The target is a plasmid stabilization system protein from the Bacteroidota/Chlorobiota group.

Target sequence: MNFSIVWSEFAESQLDEIYDYYCGEVGKEFAAKFVKGIINEPNKLLTTPFIGQEEELLKGRKIQYRYLVYKNYKLIYSVDLDNGLIRIADVFDTRQNPPKIRRNK

Starting nanobody, numbered sequentially along the chain: DVQLVESGGGLVQAGGSLRLSCAASGFTLVIYDMYWGRQAPGKGREWVSGISGLDGPTYYADSVKGRFTISRDNAKNTLYLQMNNLKPEDTALYYCARSRIYYKELAYWGQGTQVTVSS

Modelled complex:
């Protein structure tokens, strides 16, 4: 099965916030490299889509969510087997209150 | 809300220059692949130029290579198209567009700005 990666609008908005945050905290060059790392992390899913750990705080939803970890962030995703898509739903800062992960719908 | 607003079009004589601007709001422009396209009267949409996100390379259609330059100002969250040595065949509605991350399908574009090049 050939998979493609699709980022949700919400996940893209989280990248914008992460970029702005690191621009203020470190600088533009670091922020760009950091965000590029996040964008590239899901590439491993193209060959091993179920390698991510199941997200326990999202159990019981219609869609099974999994995550990868990049630095202090969880990349929340699901596998859409019918369409051959890996859907990136959120980029969640693990330093935040864990129940806020449920903001992803 | 993602919004793209083009400006800088107008009437110019052949051989002249214009600089188009595309003001972006609702997203951080530098992250995304950005494009300029155009549509001449009675013709389909034509890709003109692109710039890859996160300091990636620039690309140009053969018809504009050497005459047009795409750039961005990250502080102003604005995309530019510098158009030099304009020709009557460059007459078109010019629009900027943004793709989705990874999946290179265009998802957002502006209303466009008219460029008219007279002989």
């Amino acid at each position: 099965m050939n998979f493609s990666i699709v980022w949700s609008e919400f996940a893209e908005s989280q990248l914008d916030e992460i970029y702005d945050y690191y621009c203020g905290e470190v600088g533009k060059e670091f922020a760009a490299k950091f965000v590029k790392g996040i964008i590239n992390e899901p590439n491993k899913l193209l060959t091993t889509p179920f390698i991510g750990q199941e997200e326990e705080l999202l159990k019981g939803r219609k869609i099974q969510y999994r995550y990868l970890v990049y630095k202090n962030y969880k990349l929340i995703y699901s596998v859409d087997l019918d369409n051959g898509l890996i859907r990136i739903a959120d980029v969640f800062d693990t330093r935040q209150n864990p129940p806020k992960i449920r903001r992803n719908k | 809300d993602v919004q793209l607003v083009e400006s800088g079009g107008g009437l110019v004589q052949a051989g002249g220059s214009l600089r188009l601007s595309c003001a972006a709001s609702g997203f951080t422009l530098v992250i995304y692949d950005m494009y300029w396209g155009r549509q001449a009267p009675g013709k389909g949409r034509e890709w003109v130029s692109g710039i890859s996100g996160l300091d990636g390379p620039t690309y140009y259609a053969d018809s504009v290579k050497g005459r047009f330059t795409i750039s961005r100002d990250n502080a102003k969250n604005t995309l530019y198209l510098q158009m030099n040595n304009l020709k009557p065949e460059d007459t078109a509605l010019y629009y900027c567009a943004r793709s989705r991350i990874y999946y290179k399908e265009l998802a957002y574009w502006g209303q466009g700005t008219q460029v008219t090049v007279s002989s």

All structures and outcomes below were computed rather than measured, with each design judged at its predicted interface.

## Step 1: T28K/Y103Q

The binder's Thr28, in CDR1, lay against target Asp16 and Tyr19, while its Tyr103, in CDR3, rested on target Ser4. With T28K/Y103Q, predicted affinity rose, and the variant became the running best. Lys28 formed a backbone hydrogen bond to target Asp16 and a salt bridge with Asp20, whereas Gln103 only grazed target Val6. A positive charge plausibly suited this acidic stretch of helix, but either substitution could have supplied the gain.

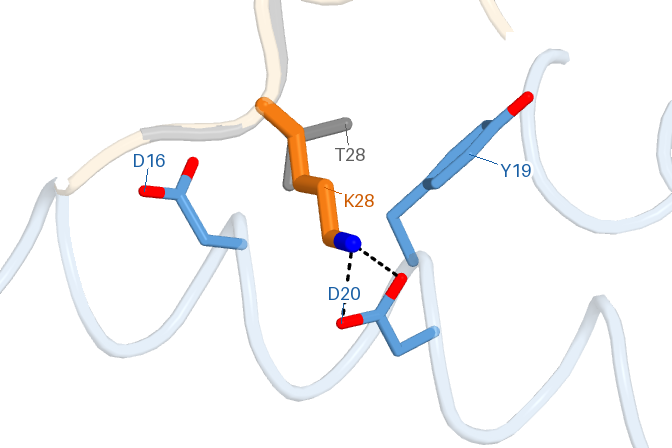
T28K near target Asp16, Tyr19 and Asp20, with the old side chain gray, the new one orange and target residues blue. The close-ups each come from a single predicted structure, whose polar contacts are dashed; the text goes by what most predictions agree on, which may be fewer bonds.

## Step 2: I31Y/Y32R

In CDR1, Ile31 touched target Leu15, Asp16 and Tyr19, and Tyr32 hydrogen-bonded to target Asp16 and the Glu12 backbone. Computed binding went down sharply with I31Y/Y32R, which was discarded. The variant could not be placed reliably, so crowding at position 31 and loss of Tyr32's bonds were only possible explanations.

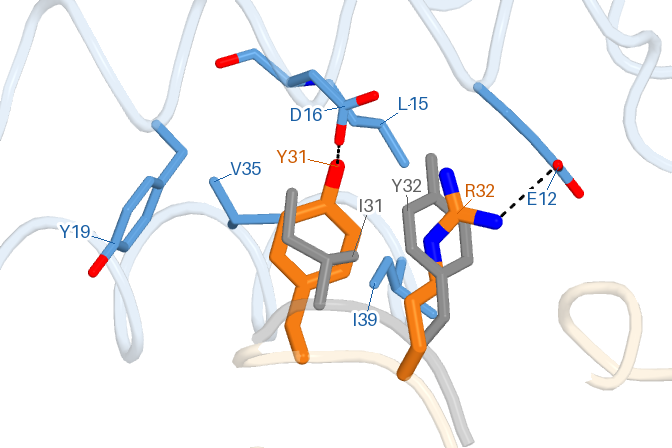
I31Y/Y32R near target Glu12, Leu15, Asp16 and Tyr19.

## Step 3: I31M/L54F

I31M/L54F changed the same isoleucine along with CDR2's Leu54, which leaned on target Ala32 and Lys36. The pair came out behind in the prediction and was dropped. Met31 kept the isoleucine's partners and Phe54 added target Val35, but binder Tyr32 lost its hydrogen bond to target Glu12, and binder Arg100 its packing there. The new side chains may have shifted the binder away from that glutamate.

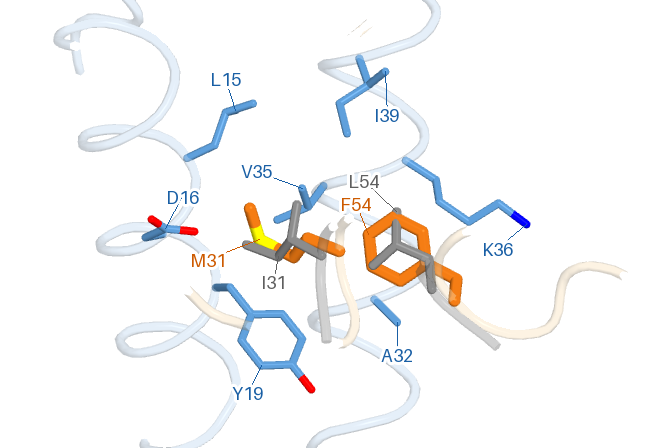
I31M/L54F near target Leu15, Tyr19, Ala32, Val35 and Lys36.

## Step 4: R100Q/Y108S

In CDR3, Arg100 formed a salt bridge with target Glu12 and a hydrogen bond to the Trp7 backbone, while Tyr108 hydrogen-bonded to target Glu9. Predicted binding was far weaker after R100Q/Y108S, and the running best stood. No dependable pose emerged, although glutamine's lack of charge and serine's short reach could both have mattered.

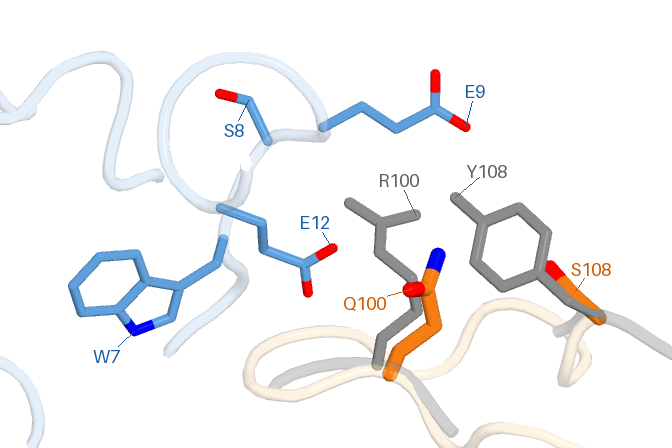
R100Q/Y108S laid onto the earlier design's pose, near target Trp7, Glu9 and Glu12.

## Step 5: R98H/R100Y

R98H/R100Y replaced the CDR3 arginines that formed salt bridges with target Glu12. Predicted affinity fell steeply, so the arginines stayed. The binding geometry was uncertain, but tyrosine is neutral and histidine mostly so, which probably left the glutamate without a countercharge.

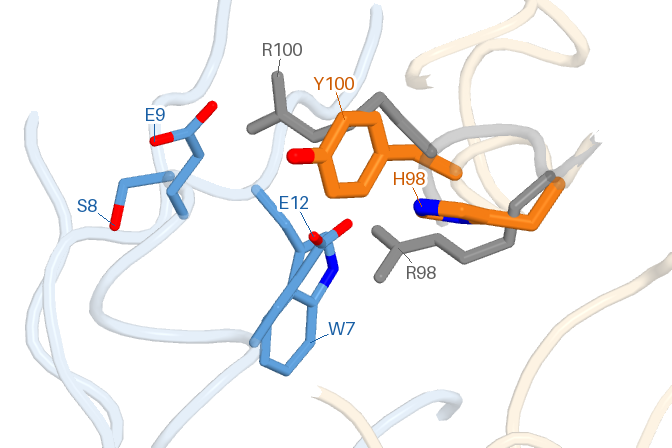
R98H/R100Y laid onto the earlier design's pose, near target Trp7, Glu9 and Glu12.

## Step 6: K28V/Q103V

K28V/Q103V removed the lysine paired with target Asp20 and the glutamine at the edge of target Val6. Computed binding was essentially unchanged, and the running best was kept. Val28 lay against target Asp16 and Tyr19, and Val103 brushed Ile5 and Val6. The salt bridge seemed dispensable, perhaps because nonpolar packing could replace it.

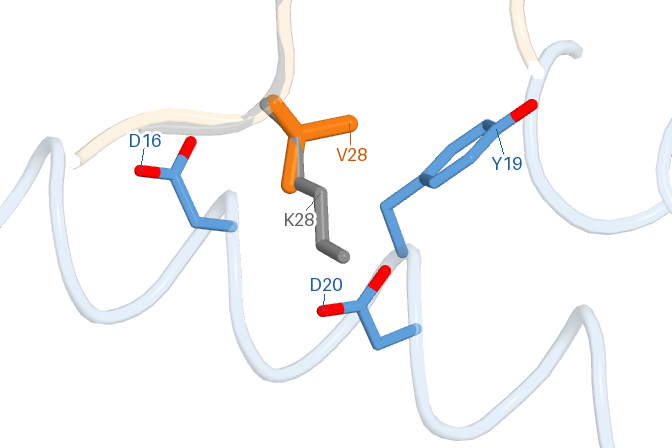
K28V near target Asp16, Tyr19 and Asp20.

## Step 7: K28L/I101P

K28L/I101P altered that lysine again, together with CDR3's Ile101, which nestled against target Trp7, Glu12 and Ile39 and made a backbone hydrogen bond to Glu12. The variant came out far behind in the prediction and was set aside. It gave no trustworthy pose, but proline was the likelier cause, since it restricts the backbone and has no amide hydrogen to donate.

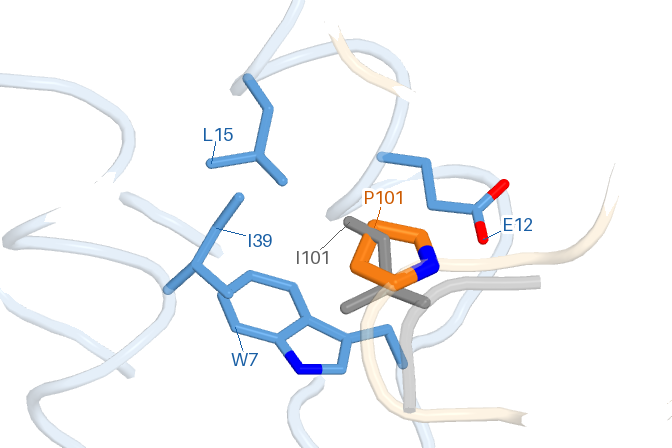
I101P near target Trp7, Glu12, Leu15 and Ile39.

## Step 8: I31Y/Y102S

Binder Ile31 sat against target Leu15, Asp16 and Tyr19. In CDR3, Tyr102 touched target Ile5, Trp7 and Ile39, hydrogen-bonding to Asn43 and the Ile39 backbone. With I31Y/Y102S, predicted binding was much weaker, and neither substitution was kept. The pose was unresolved, although a second large loss involving Tyr31 hinted that a ring fitted poorly there.

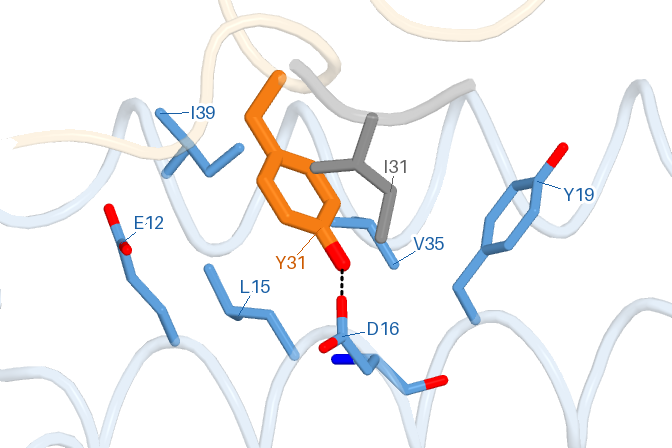
I31Y near target Leu15, Asp16, Tyr19 and Val35.

## Step 9: I31V/L106P

I31V/L106P shortened the same isoleucine and replaced CDR3's Leu106, which had no lasting contact with the target. Computed binding went up, making this the running best. Val31 touched only target Tyr19, and Pro106 stayed out of steady contact. Binder Leu54, however, gained packing with target Tyr19 and Val35 and a backbone hydrogen bond to Lys36. The smaller valine may have let CDR2 settle closer, or proline may have steadied CDR3.

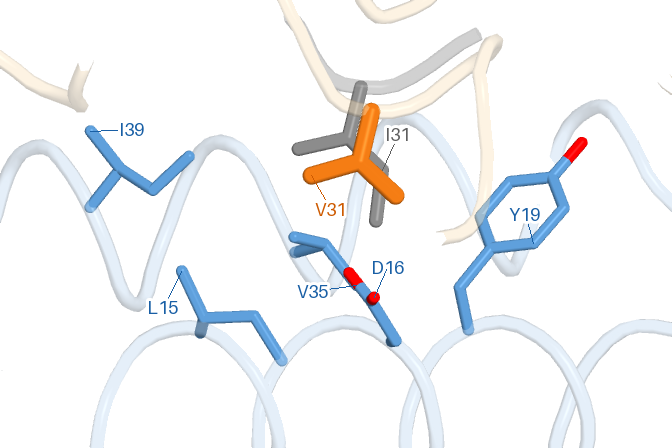
I31V near target Leu15, Asp16, Tyr19 and Val35.

## Step 10: Y102K/Q103Y

Y102K/Q103Y exchanged the tyrosine spanning target Ile5, Trp7, Ile39 and Asn43 and the glutamine skimming target Val6. Predicted affinity held about level, leaving the running best in place. Lys102 still met target Trp7 and Ile39 and hydrogen-bonded to Asn43, while Tyr103 made only glancing contact. Lysine's long chain and polar tip apparently covered much of the tyrosine's role.

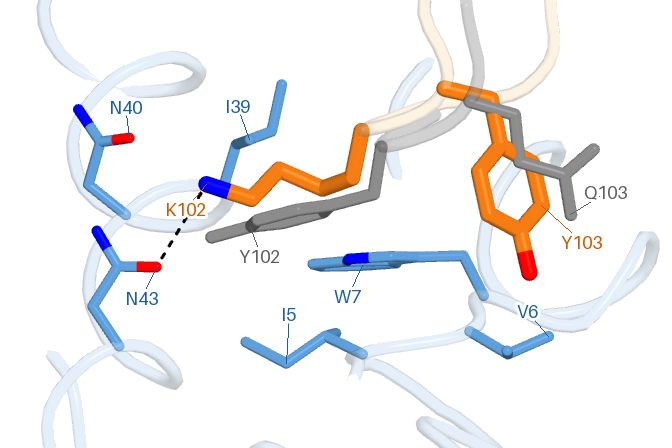
Y102K/Q103Y near target Ile5, Val6, Trp7, Ile39 and Asn43.

## Step 11: L54I/R100Q

Binder Leu54 now contacted target Tyr19, Ala32, Val35 and Lys36, and Arg100 still engaged target Trp7 and Glu12. After L54I/R100Q, computed binding went far down, and the pair was rejected. Ile54 retained only target Ala32 and Lys36, and Gln100 scarcely reached the arginine's partners. Binder Ile101 also lost contact with target Leu15. The missing charge and packing probably outweighed new contacts made by binder Tyr102 and Gln103.

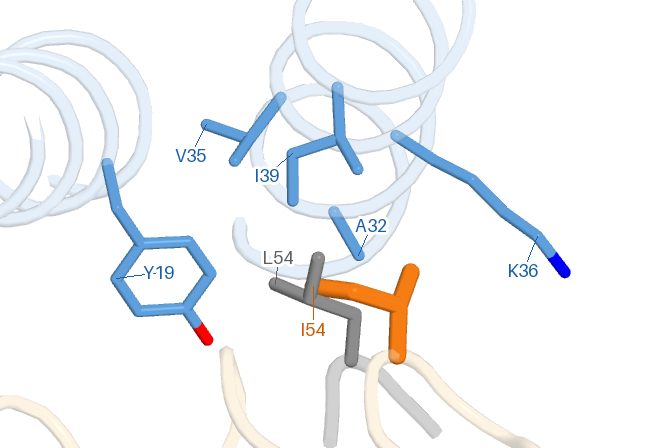
L54I near target Tyr19, Ala32, Val35 and Lys36.

## Step 12: L54F/R100L

L54F/R100L revisited the leucine beside target Val35 and the arginine paired with target Glu12. Predicted affinity fell heavily, and the running best remained. Phe54 preserved the leucine's packing partners, though not its backbone hydrogen bond. Leu100 hardly met target Glu12, and neighboring Ile101 lost its hold on target Glu12 and Leu15. This suggested that the arginine also helped seat the loop.

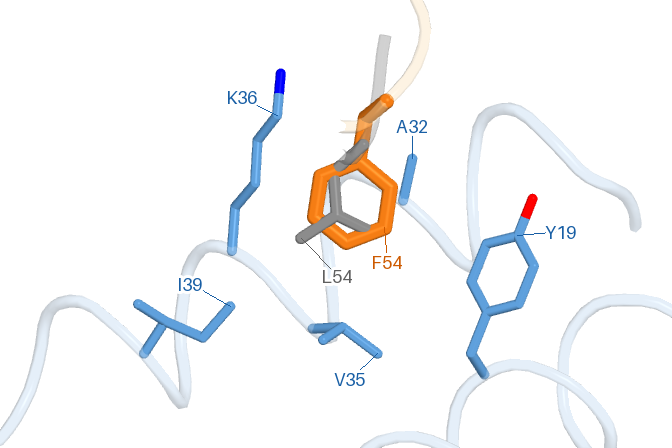
L54F near target Tyr19, Ala32, Val35 and Lys36.

## Step 13: F27Y/Y32E

In CDR1, Phe27 just brushed target Asp16, while Tyr32 hydrogen-bonded to target Asp16 and the Glu12 backbone. F27Y/Y32E came out far behind in the prediction and was abandoned. There was no reliable pose to inspect, but a glutamate at position 32 would likely be repelled by these acidic residues.

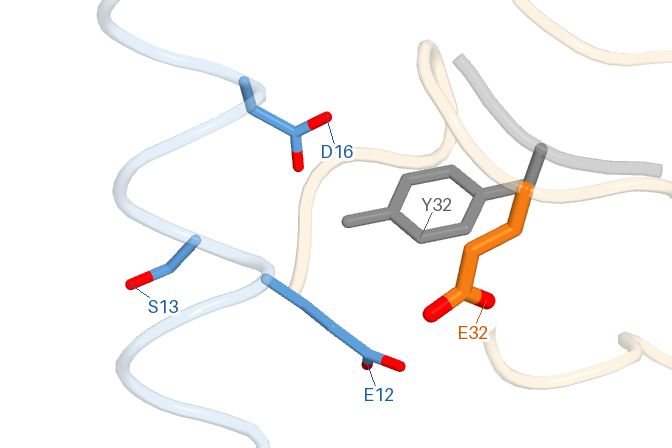
Y32E near target Glu12, Ser13 and Asp16.

## Step 14: S99A/Y102Q

S99A/Y102Q changed CDR3's Ser99, which lacked a persistent target contact, and Tyr102, which reached target Ile5, Trp7, Ile39 and Asn43. Predicted binding was stronger, and both substitutions entered the running best. Gln102 kept the hydrogen bonds to target Asn43 and the Ile39 backbone and also bonded to Trp7. Its amide may have suited these polar groups, or Ala99, still without a steady contact, may have favored the loop's bound shape.

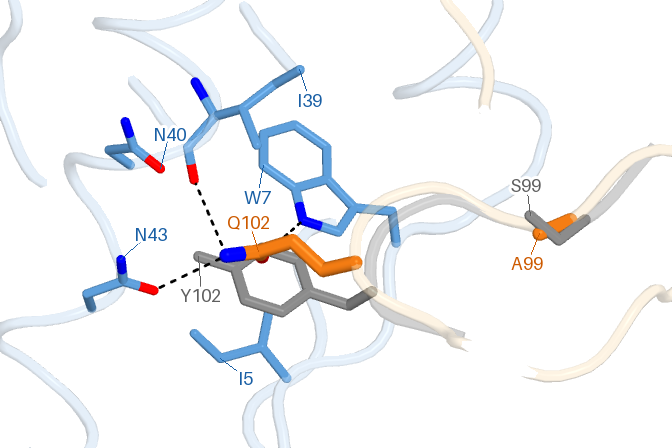
S99A/Y102Q with target Trp7, Ile39 and Asn43.

## Step 15: K28L/Q102G

K28L/Q102G replaced the lysine bridging to target Asp20 and the glutamine bonded to target Trp7, Ile39 and Asn43. Computed binding hardly moved, and the running best was retained. Leu28 kept the backbone hydrogen bond to target Asp16 and lay against Asp16 and Asp20, while Gly102 had no stable contact. The contacts did not explain this tolerance, which cast doubt on how much Gln102's bonds contributed.

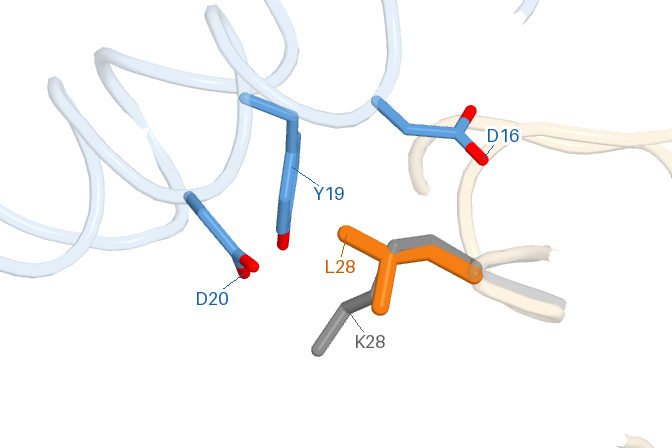
K28L near target Asp16, Tyr19 and Asp20.

## Step 16: V30W/Q102W

V30W/Q102W put tryptophans in place of CDR1's Val30, which rested on target Tyr19, and Gln102, beside target Trp7, Ile39 and Asn43. Predicted affinity fell by a wide margin, and the pair was discarded. The binder's placement was uncertain, but either bulky ring could have obstructed its approach.

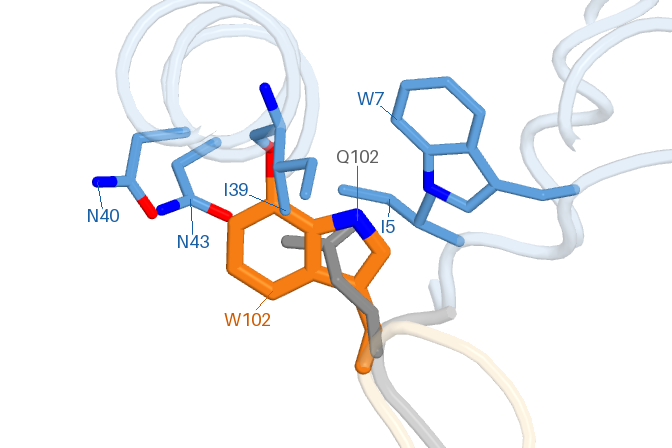
Q102W near target Trp7, Ile39 and Asn43.

## Step 17: Y32F/G53A

Y32F/G53A removed the hydroxyl from Tyr32, the hydrogen-bonding partner of target Glu12 and Asp16, and added a methyl to CDR2's Gly53, which grazed target Lys36. Predicted binding was weaker, so neither was adopted. Phe32 still lay against target Glu12 but made no hydrogen bonds, and Ala53 remained marginal. The missing hydroxyl was the likely cause, although a cost from alanine could not be excluded.

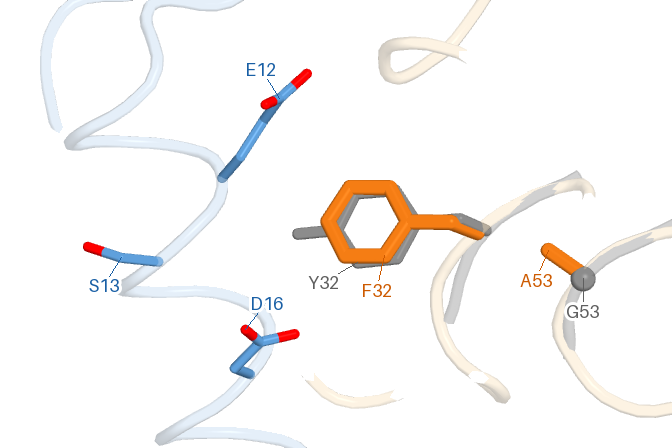
Y32F/G53A with target Glu12, Ser13 and Asp16.

## Step 18: K28G/R100F

Binder Lys28 and Arg100 formed salt bridges with target Asp20 and Glu12, respectively. With K28G/R100F, computed binding went down greatly, and the running best stood. Gly28 made only faint contact with target Tyr19, as did Phe100 with Glu12. Every variant lacking Arg100 had fared badly, which pointed to its importance, though it was never changed alone.

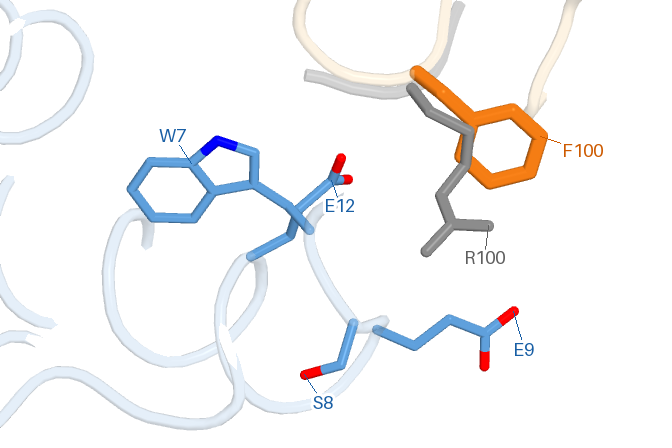
R100F near target Trp7, Glu9 and Glu12.

## Step 19: K28I/Q103E

K28I/Q103E changed the lysine lying on target Asp16 and Asp20 and the glutamine skimming target Ile5 and Val6. The variant came out about even in the prediction and was not carried forward. Ile28 kept the backbone hydrogen bond to target Asp16 and added packing with Tyr19, perhaps offsetting the lost salt bridge. Glu103 stayed at the fringe.

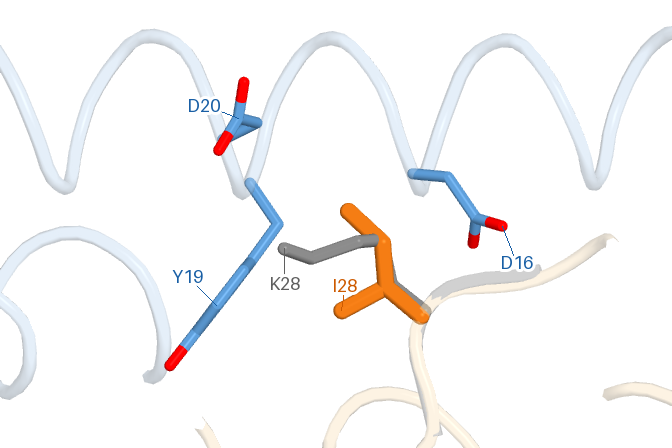
K28I near target Asp16, Tyr19 and Asp20.

## What the predictions favor

The overall best design came from step 14 and carried T28K/I31V/S99A/Y102Q/Y103Q/L106P. Its interface was modelled with confidence, and its predicted binding was far stronger than that of the starting nanobody.

Final sequence: DVQLVESGGGLVQAGGSLRLSCAASGFKLVVYDMYWGRQAPGKGREWVSGISGLDGPTYYADSVKGRFTISRDNAKNTLYLQMNNLKPEDTALYYCARARIQQKEPAYWGQGTQVTVSS

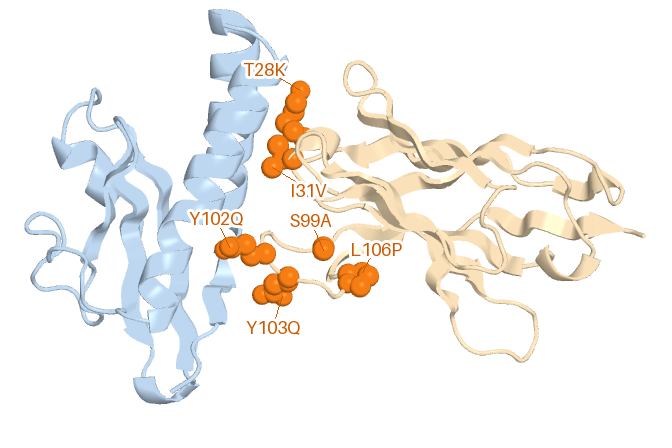
The final complex, with the target pale blue, the binder pale orange and side chains that differ from the start as orange spheres.

Because substitutions came in pairs, the preferences of single positions remain inferences. Above all, the predictions favor a binder built around the target's acidic helix. Binder Arg98 and Arg100 supply positive charge at target Glu12, and Tyr32 offers a hydroxyl-bearing ring between target Glu12 and Asp16. Binder Ile101 adds a backbone hydrogen bond to target Glu12 and nonpolar packing with Trp7, Leu15 and Ile39, while Tyr108 reaches target Glu9.

Around target Tyr19 and Val35, the predictions favor modest aliphatic side chains: valine at binder positions 30 and 31 and leucine at 54. Binder position 28 accepts lysine or a branched aliphatic residue, 102 accepts glutamine among several alternatives, and 103 is permissive. Ala99 and Pro106 may help indirectly through the shape of CDR3.

The changes to avoid in the binder are those that accompanied losses in predicted affinity: replacing Arg100 or Tyr32, placing proline at 101, exchanging Leu54 for isoleucine or phenylalanine, enlarging residue 31, and introducing tryptophans at 30 and 102 together.